# A helical minibinder on the strands and loops of a UPF0235 protein

The target is the UPF0235 protein ENI85_08465 from a Deltaproteobacteria bacterium, and the binder is a three-helix protein of 73 residues.

Target sequence: MTTSSRRILSTRLTVKVVPGASRDEIAGWLEESLKIRVVAPPEKGKANSAVEKLLAGALGLSRRAVRVVSGATSQRKTLEISGLSLDEIRSKLAV

Starting design: SEEEAEWYREYARVKEIIRRARERFRREGREVETKRALDALDDLAEDAALDYEEEPGIFDVVERIVRDVIARL

Folding the sequences together gives this model.
């Protein structure tokens, strides 16, 4: 009964988001949190959608693989990322 | 939270100062000459917003710098 039952890896990542910025950018790491700026405003989930799109693109994942799962109205948000480990995420976003 | 709402108001106030300056310089035909300085001010404000919890009162300082730089342009 050996099982590689993990078809889909799910990783939680904390991000700190600045909406209404001059550009969309993954601005680096502060400890375990990824700093992100987005042009999109904070209201109506626009910043959340922009964060999901930016990070999915940067990681080479589909849009549905990156979801805000907590902190929807907060600067500090938790994302759920499907298909990559934290080490892989940090490697892909090393700069 | 009320603290998160206040930081965004302070940040947005600074961004609005920069936005108004950018529009003024564009109308004066000085958009190209001032772009680098104003972009740097946007970066300053956005970086402060990313790190504000480590430096309380940062937006008062940032606003002063922003207004001073704009006045010299």
């Amino acid at each position: 009964m050996t099982t590689s039952s993990r078809r889909i890896l799910s990783t939680r990542l904390t991000v700190k988001v600045v909406p209404g910025a001059s550009r969309d950018e993954i601005a680096g790491w502060l400890e375990e949190s990824l700093k992100i700026r987005v042009v999109a405003p904070p209201e109506k989930g626009k910043a959340n959608s922009a964060v999901e799109k930016l990070l999915a693109g940067a990681l080479g994942l589909s849009r549905r693989a990156v979801r805000v799962v907590s902190g929807a109205t907060s600067q500090r948000k938790t994302l759920e990322i499907s298909g990559l480990s934290l080490d892989e995420i940090r490697s892909k976003l090393a700069v | 939270s009320e603290e998160e709402a206040e930081w965004y108001r302070e940040y947005a106030r600074v961004k609005e100062i920069i936005r108004r300056a950018r529009e003024r310089f564009r109308r004066e035909g000085r958009e190209v000459e001032t772009k680098r300085a104003l972009d740097a001010l946007d970066d300053l404000a956005e970086d402060a917003a990313l790190d504000y919890e480590e430096e309380p009162g940062i937006f008062d300082v940032v606003e002063r710098i922003v207004r001073d730089v704009i006045a010299r342009l």

The binder rests on its first two helices. From helix 1, Trp7, Tyr8 and Tyr11 meet the target's Gln75, Pro42 and the stretch from Val18 to Gly20. From helix 2, Ala49 and Leu50 lie against the target's Val18, while acidic side chains face its Arg23 and Arg37.

All structures and effects on binding here are computed, reflecting how a structure prediction model judges the interface. Each design is made from, and compared with, the best so far, called the template. Mutations always refer to the binder.

## 1. Y8S

Tyr8, in helix 1, packs against the target's Pro19 and Pro42. Replacing it with serine gives a predicted loss. Ser8 finds no lasting partner, and the binder's hydrogen bonds from Tyr11 to target Gly20 and from Ala49 to target Gln75 disappear. Aromatic rings stack well on prolines, and serine is probably too small to substitute.

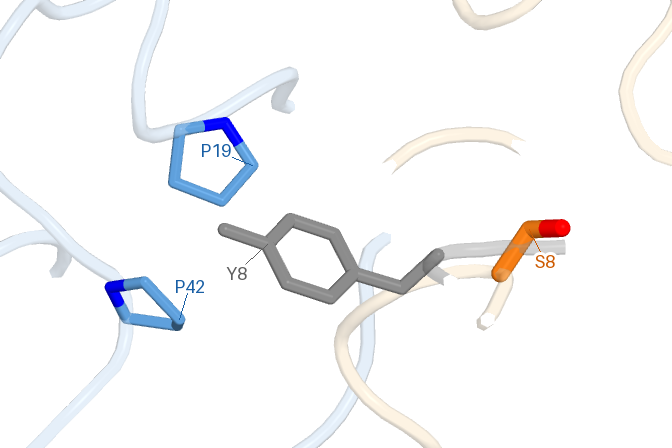
Y8S beside target Pro19 and Pro42, with the old side chain gray, the new one orange and target residues blue. These views use one predicted model apiece and draw its polar contacts as dashes; some don't hold up in repeat predictions, and the text doesn't count them.

## 2. Y8N and A49G

Tyr8 again gives up its place on the prolines, along with Ala49, which touches target Val18 and hydrogen-bonds through its backbone to Gln75. The design ranks far lower, with no reliable binding arrangement. Both mutations remove nonpolar surface, and glycine may loosen helix 2, but their shares cannot be separated.

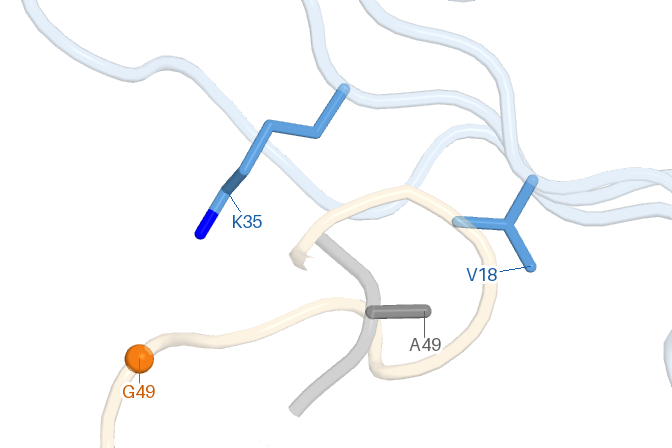
A49G near target Val18 and Lys35, with the variant laid onto the template's pose.

## 3. E46K

Glu46, in helix 2, packs on the target's Ala21 and Ser22, hydrogen-bonds to the backbone and side chain of Ser22, and forms a salt bridge with Arg37. With lysine here, predicted binding is sharply reduced, and the model cannot place the binder with confidence. Lysine cannot accept those hydrogen bonds and would probably be repelled by the arginine.

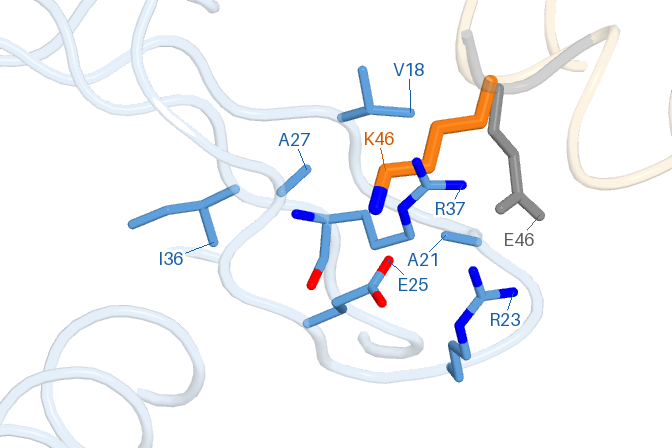
E46K, overlaid on the template's pose, among target residues including Ala21, Arg23 and Arg37.

## 4. L50K

Leu50 packs against the target's Val18 and Lys35, and its backbone hydrogen-bonds to Lys16. The lysine variant comes out far behind in the prediction, without a dependable pose. The likely cause is a positive charge placed on a nonpolar patch already flanked by lysines.

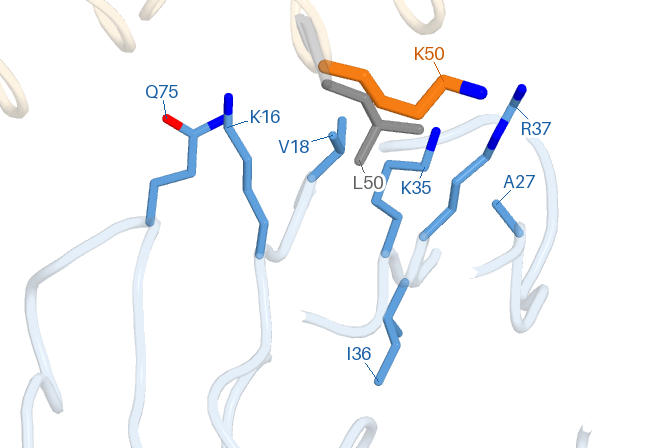
L50K with target residues including Lys16, Val18 and Lys35.

## 5. Y11T and E46K

Tyr11 covers target Val18 and hydrogen-bonds to the backbone of Pro19 and Gly20; its mutation accompanies the charge reversal at Glu46, the partner of target Ser22 and Arg37. A large predicted loss follows, and the binder's position is uncertain. Since E46K does this alone, little is learned about threonine.

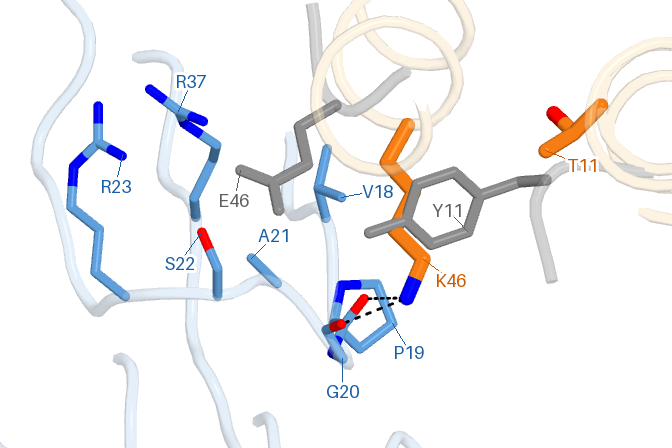
Y11T and E46K beside target Val18 through Arg23, and Arg37.

## 6. E4D and V69S

Neither Glu4, near the binder's N terminus, nor Val69, in helix 3, holds a steady contact with the target. The design ranks higher and becomes the template, carrying both mutations forward. Asp4 grazes target Ser74 and Gln75, Ser69 has no partner, and the binder's Glu53 now packs on Gln75. These small shifts do not clearly explain the gain.

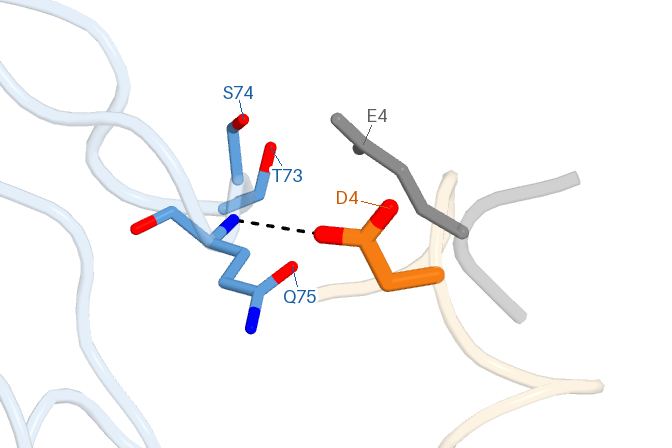
E4D near target Thr73, Ser74 and Gln75.

## 7. E46P and D51E

Glu46 ties the binder to target Ser22 and Arg37, and in this template Asp51 forms a salt bridge with target Lys35. The pair is far inferior by the score, and no trustworthy complex emerges. Proline removes the carboxylate and tends to break helices, making it the likelier cause, though the conservative D51E is not tested alone.

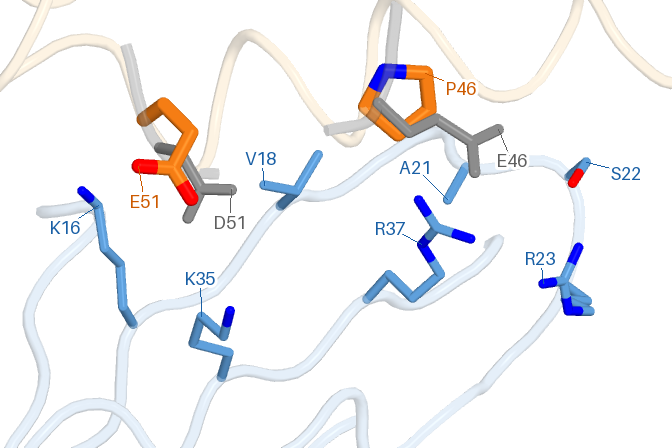
E46P and D51E with target residues including Ser22, Lys35 and Arg37.

## 8. W7L and A49N

Trp7 lies against the target's Gln75, and Ala49 contacts both Gln75 and Val18. Predicted binding is greatly reduced, leaving the docking in doubt. Leucine offers less surface than tryptophan, and asparagine brings a polar group toward a valine; either could be responsible.

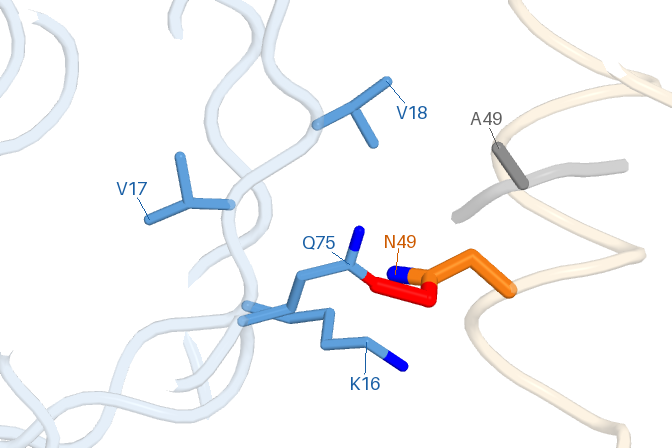
A49N near target Lys16, Val17, Val18 and Gln75.

## 9. S1Q and E54Q

Ser1 only brushes target Thr73, while Glu54, in the loop after helix 2, pairs with target Arg76. Predicted binding is essentially unchanged, and the template stays. Gln1 packs on Thr73, and Gln54 loses the salt bridge. Either these peripheral contacts matter little or the changes cancel.

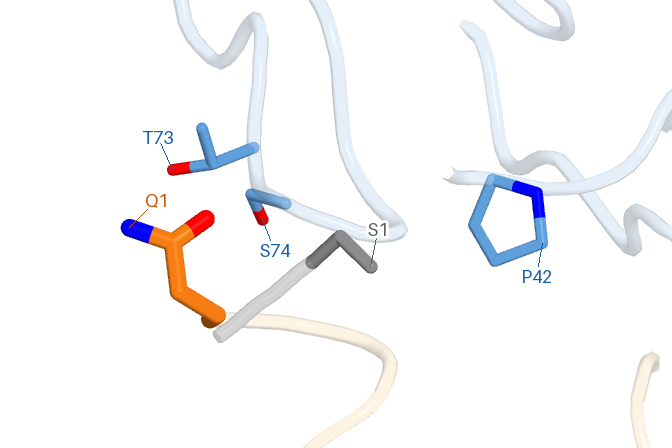
S1Q near target Pro42, Thr73 and Ser74.

## 10. Y11F and A12L

Tyr11 puts its ring on target Val18 and bonds to the neighboring backbone, whereas Ala12 has no regular target contact. The result is a predicted gain, and both mutations enter the template. Phe11 keeps the packing but loses the hydrogen bonds, and the binder's Tyr8 now bonds to the backbone of target Pro19. The hydroxyl at position 11 thus appears dispensable. Leu12 stays off the target and might support the binder's fold, so neither mutation can take sole credit.

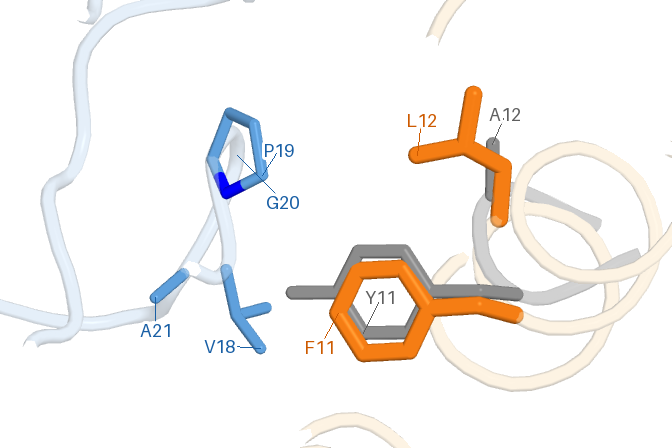
Y11F and A12L beside target Val18, Pro19, Gly20 and Ala21.

## 11. E3D and D47W

The binder's Glu3 sits against the like-charged target Glu43, and Asp47, in helix 2, forms a salt bridge with target Arg37. This design comes out behind in the prediction. Neither new residue keeps a stable contact. Losing the salt bridge plausibly costs more than is gained by withdrawing from the repulsion.

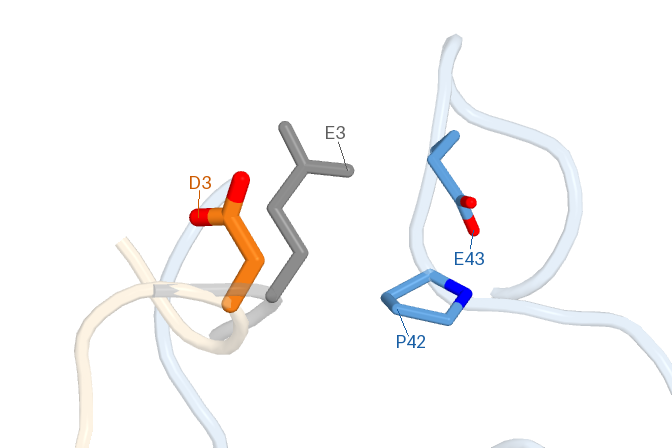
E3D near target Pro42 and Glu43.

## 12. F11L and D43T

Phe11 packs on target Val18, and the binder's Asp43 now bridges target Arg23 and Arg37. The predicted loss is large. Leu11 scarcely reaches the valine, Thr43 retains only a hydrogen bond to Arg23, and the binder's Tyr8, Glu53 and Glu54 also lose contacts. Weakening both helices' hold at once probably unsettles the wider interface.

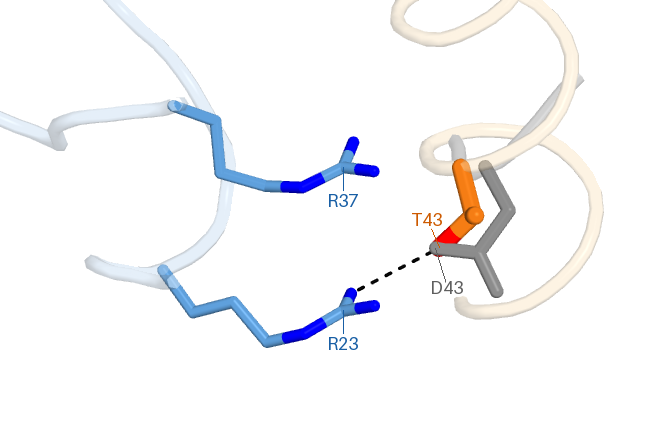
D43T with target Arg23 and Arg37.

## 13. D47T and A49G

Asp47 pairs with target Arg37, and Ala49 rests its methyl group on target Val18. The design is inferior by the score. Thr47 hardly meets the arginine, and Gly49 keeps the backbone bond to target Gln75 but leaves the valine. Either the missing charge or the missing methyl could account for the loss.

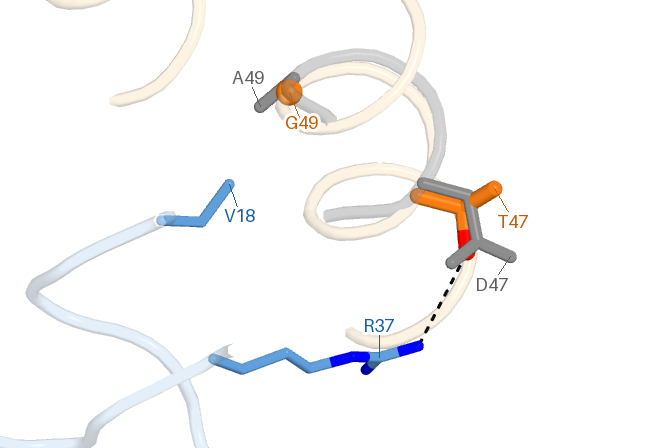
D47T and A49G with target Val18 and Arg37.

## 14. A49W and L50Q

Ala49 and Leu50 together cover target Val18 from helix 2. With both replaced, the design ranks much lower, although its new residues make more contacts. Trp49 packs on target Val18, Pro19 and Gln75 and hydrogen-bonds to Val17 and Gln75; Gln50 adds bonds to the backbone of Lys16 and Ile36. Meanwhile, the binder's Trp7 leaves Gln75, Tyr8 loses its bond to Pro19, and Asp51 parts from Lys35. The bulky tryptophan may displace its neighbors, and glutamine may suit the nonpolar patch poorly.

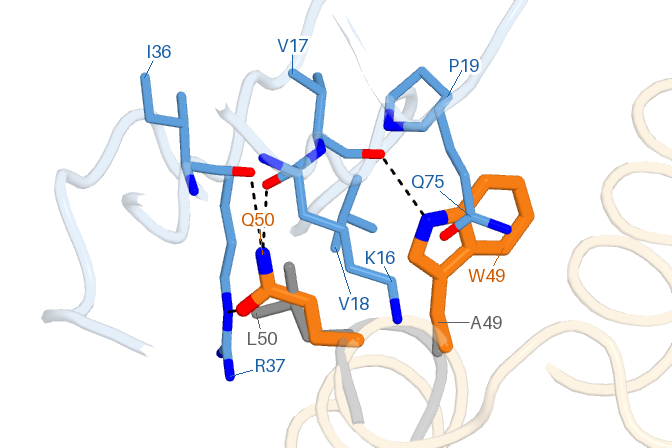
A49W and L50Q among target residues including Val18, Ile36 and Gln75.

## 15. Y8K and E46Q

Tyr8 stacks on the target's prolines and bonds to Pro19, while Glu46 engages target Ser22 and Arg37. Predicted binding is heavily reduced, and no convincing pose remains. Glutamine keeps the shape of glutamate without its charge, and lysine lacks a ring, so both sites probably suffer.

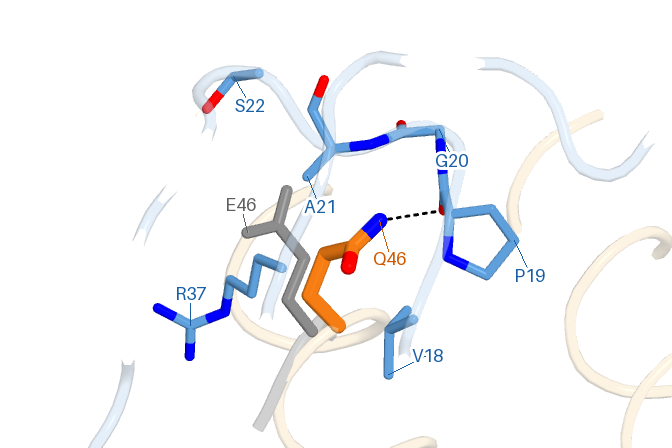
E46Q beside target Val18 through Ser22, and Arg37.

## 16. K15Q

Lys15, in helix 1, lightly touches the target's Gly20, Ala21 and Ser22. Glutamine here brings a predicted loss, despite a new hydrogen bond to the backbone of Gly20. The contacts do not explain this result.

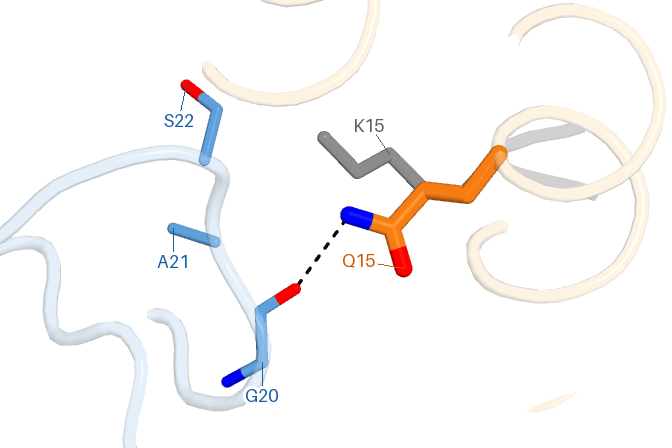
K15Q near target Gly20, Ala21 and Ser22.

## 17. E53S

Glu53, just past helix 2, forms salt bridges with target Lys16 and Arg76 and packs on Gln75. With serine, predicted binding is improved, and the mutation is kept. Ser53 hydrogen-bonds to Lys16 and Gln75, and the binder's Glu46 regains its packing on target Ser22. A short polar side chain may seat this loop better than a long, flexible one whose exposed salt bridges contribute little.

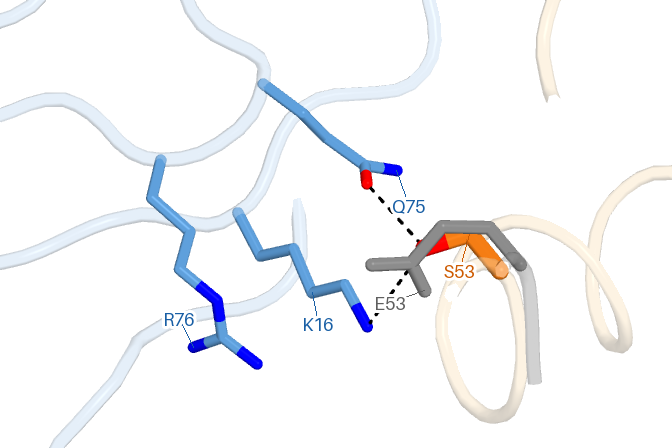
E53S with target Lys16, Gln75 and Arg76.

## The resulting design and what the target favors

Design 17 is the best overall. It carries E4D, Y11F, A12L, E53S and V69S, and it ranks far above the start, with a confidently predicted interface.

Final sequence: SEEDAEWYREFLRVKEIIRRARERFRREGREVETKRALDALDDLAEDAALDYSEEPGIFDVVERIVRDSIARL

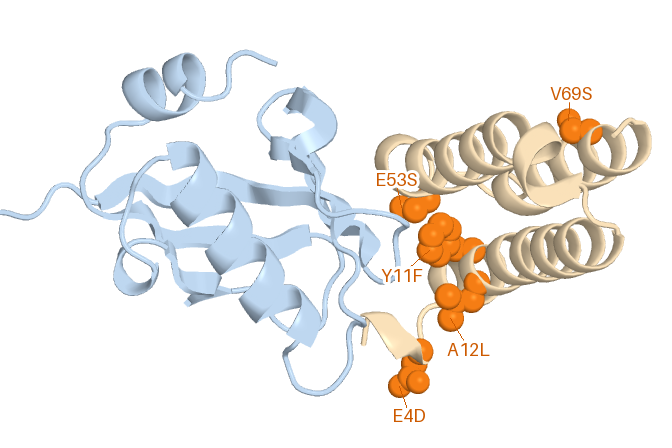
The final complex, with the target pale blue, the binder pale orange and side chains that differ from the start as orange spheres.

The predictions favor nonpolar cover for the target's Val18, Pro19 and Pro42, bordered by acids that meet its basic residues. Single mutations give the firmest evidence: binder position 8 prefers an aromatic ring on the prolines, position 46 a glutamate for Ser22 and Arg37, and position 50 a hydrophobic leucine on Val18. Serine is favored over glutamate at 53, and lysine over glutamine at 15.

Paired mutations suggest, less certainly, keeping tryptophan at 7, an aromatic at 11, a small alanine at 49, and aspartates at 43 and 47 facing the target's arginines. The predictions argue against positive charge at 46 or 50, proline within helix 2, shrinking the aromatic side chains, and adding bulk whose new contacts come at the expense of existing ones.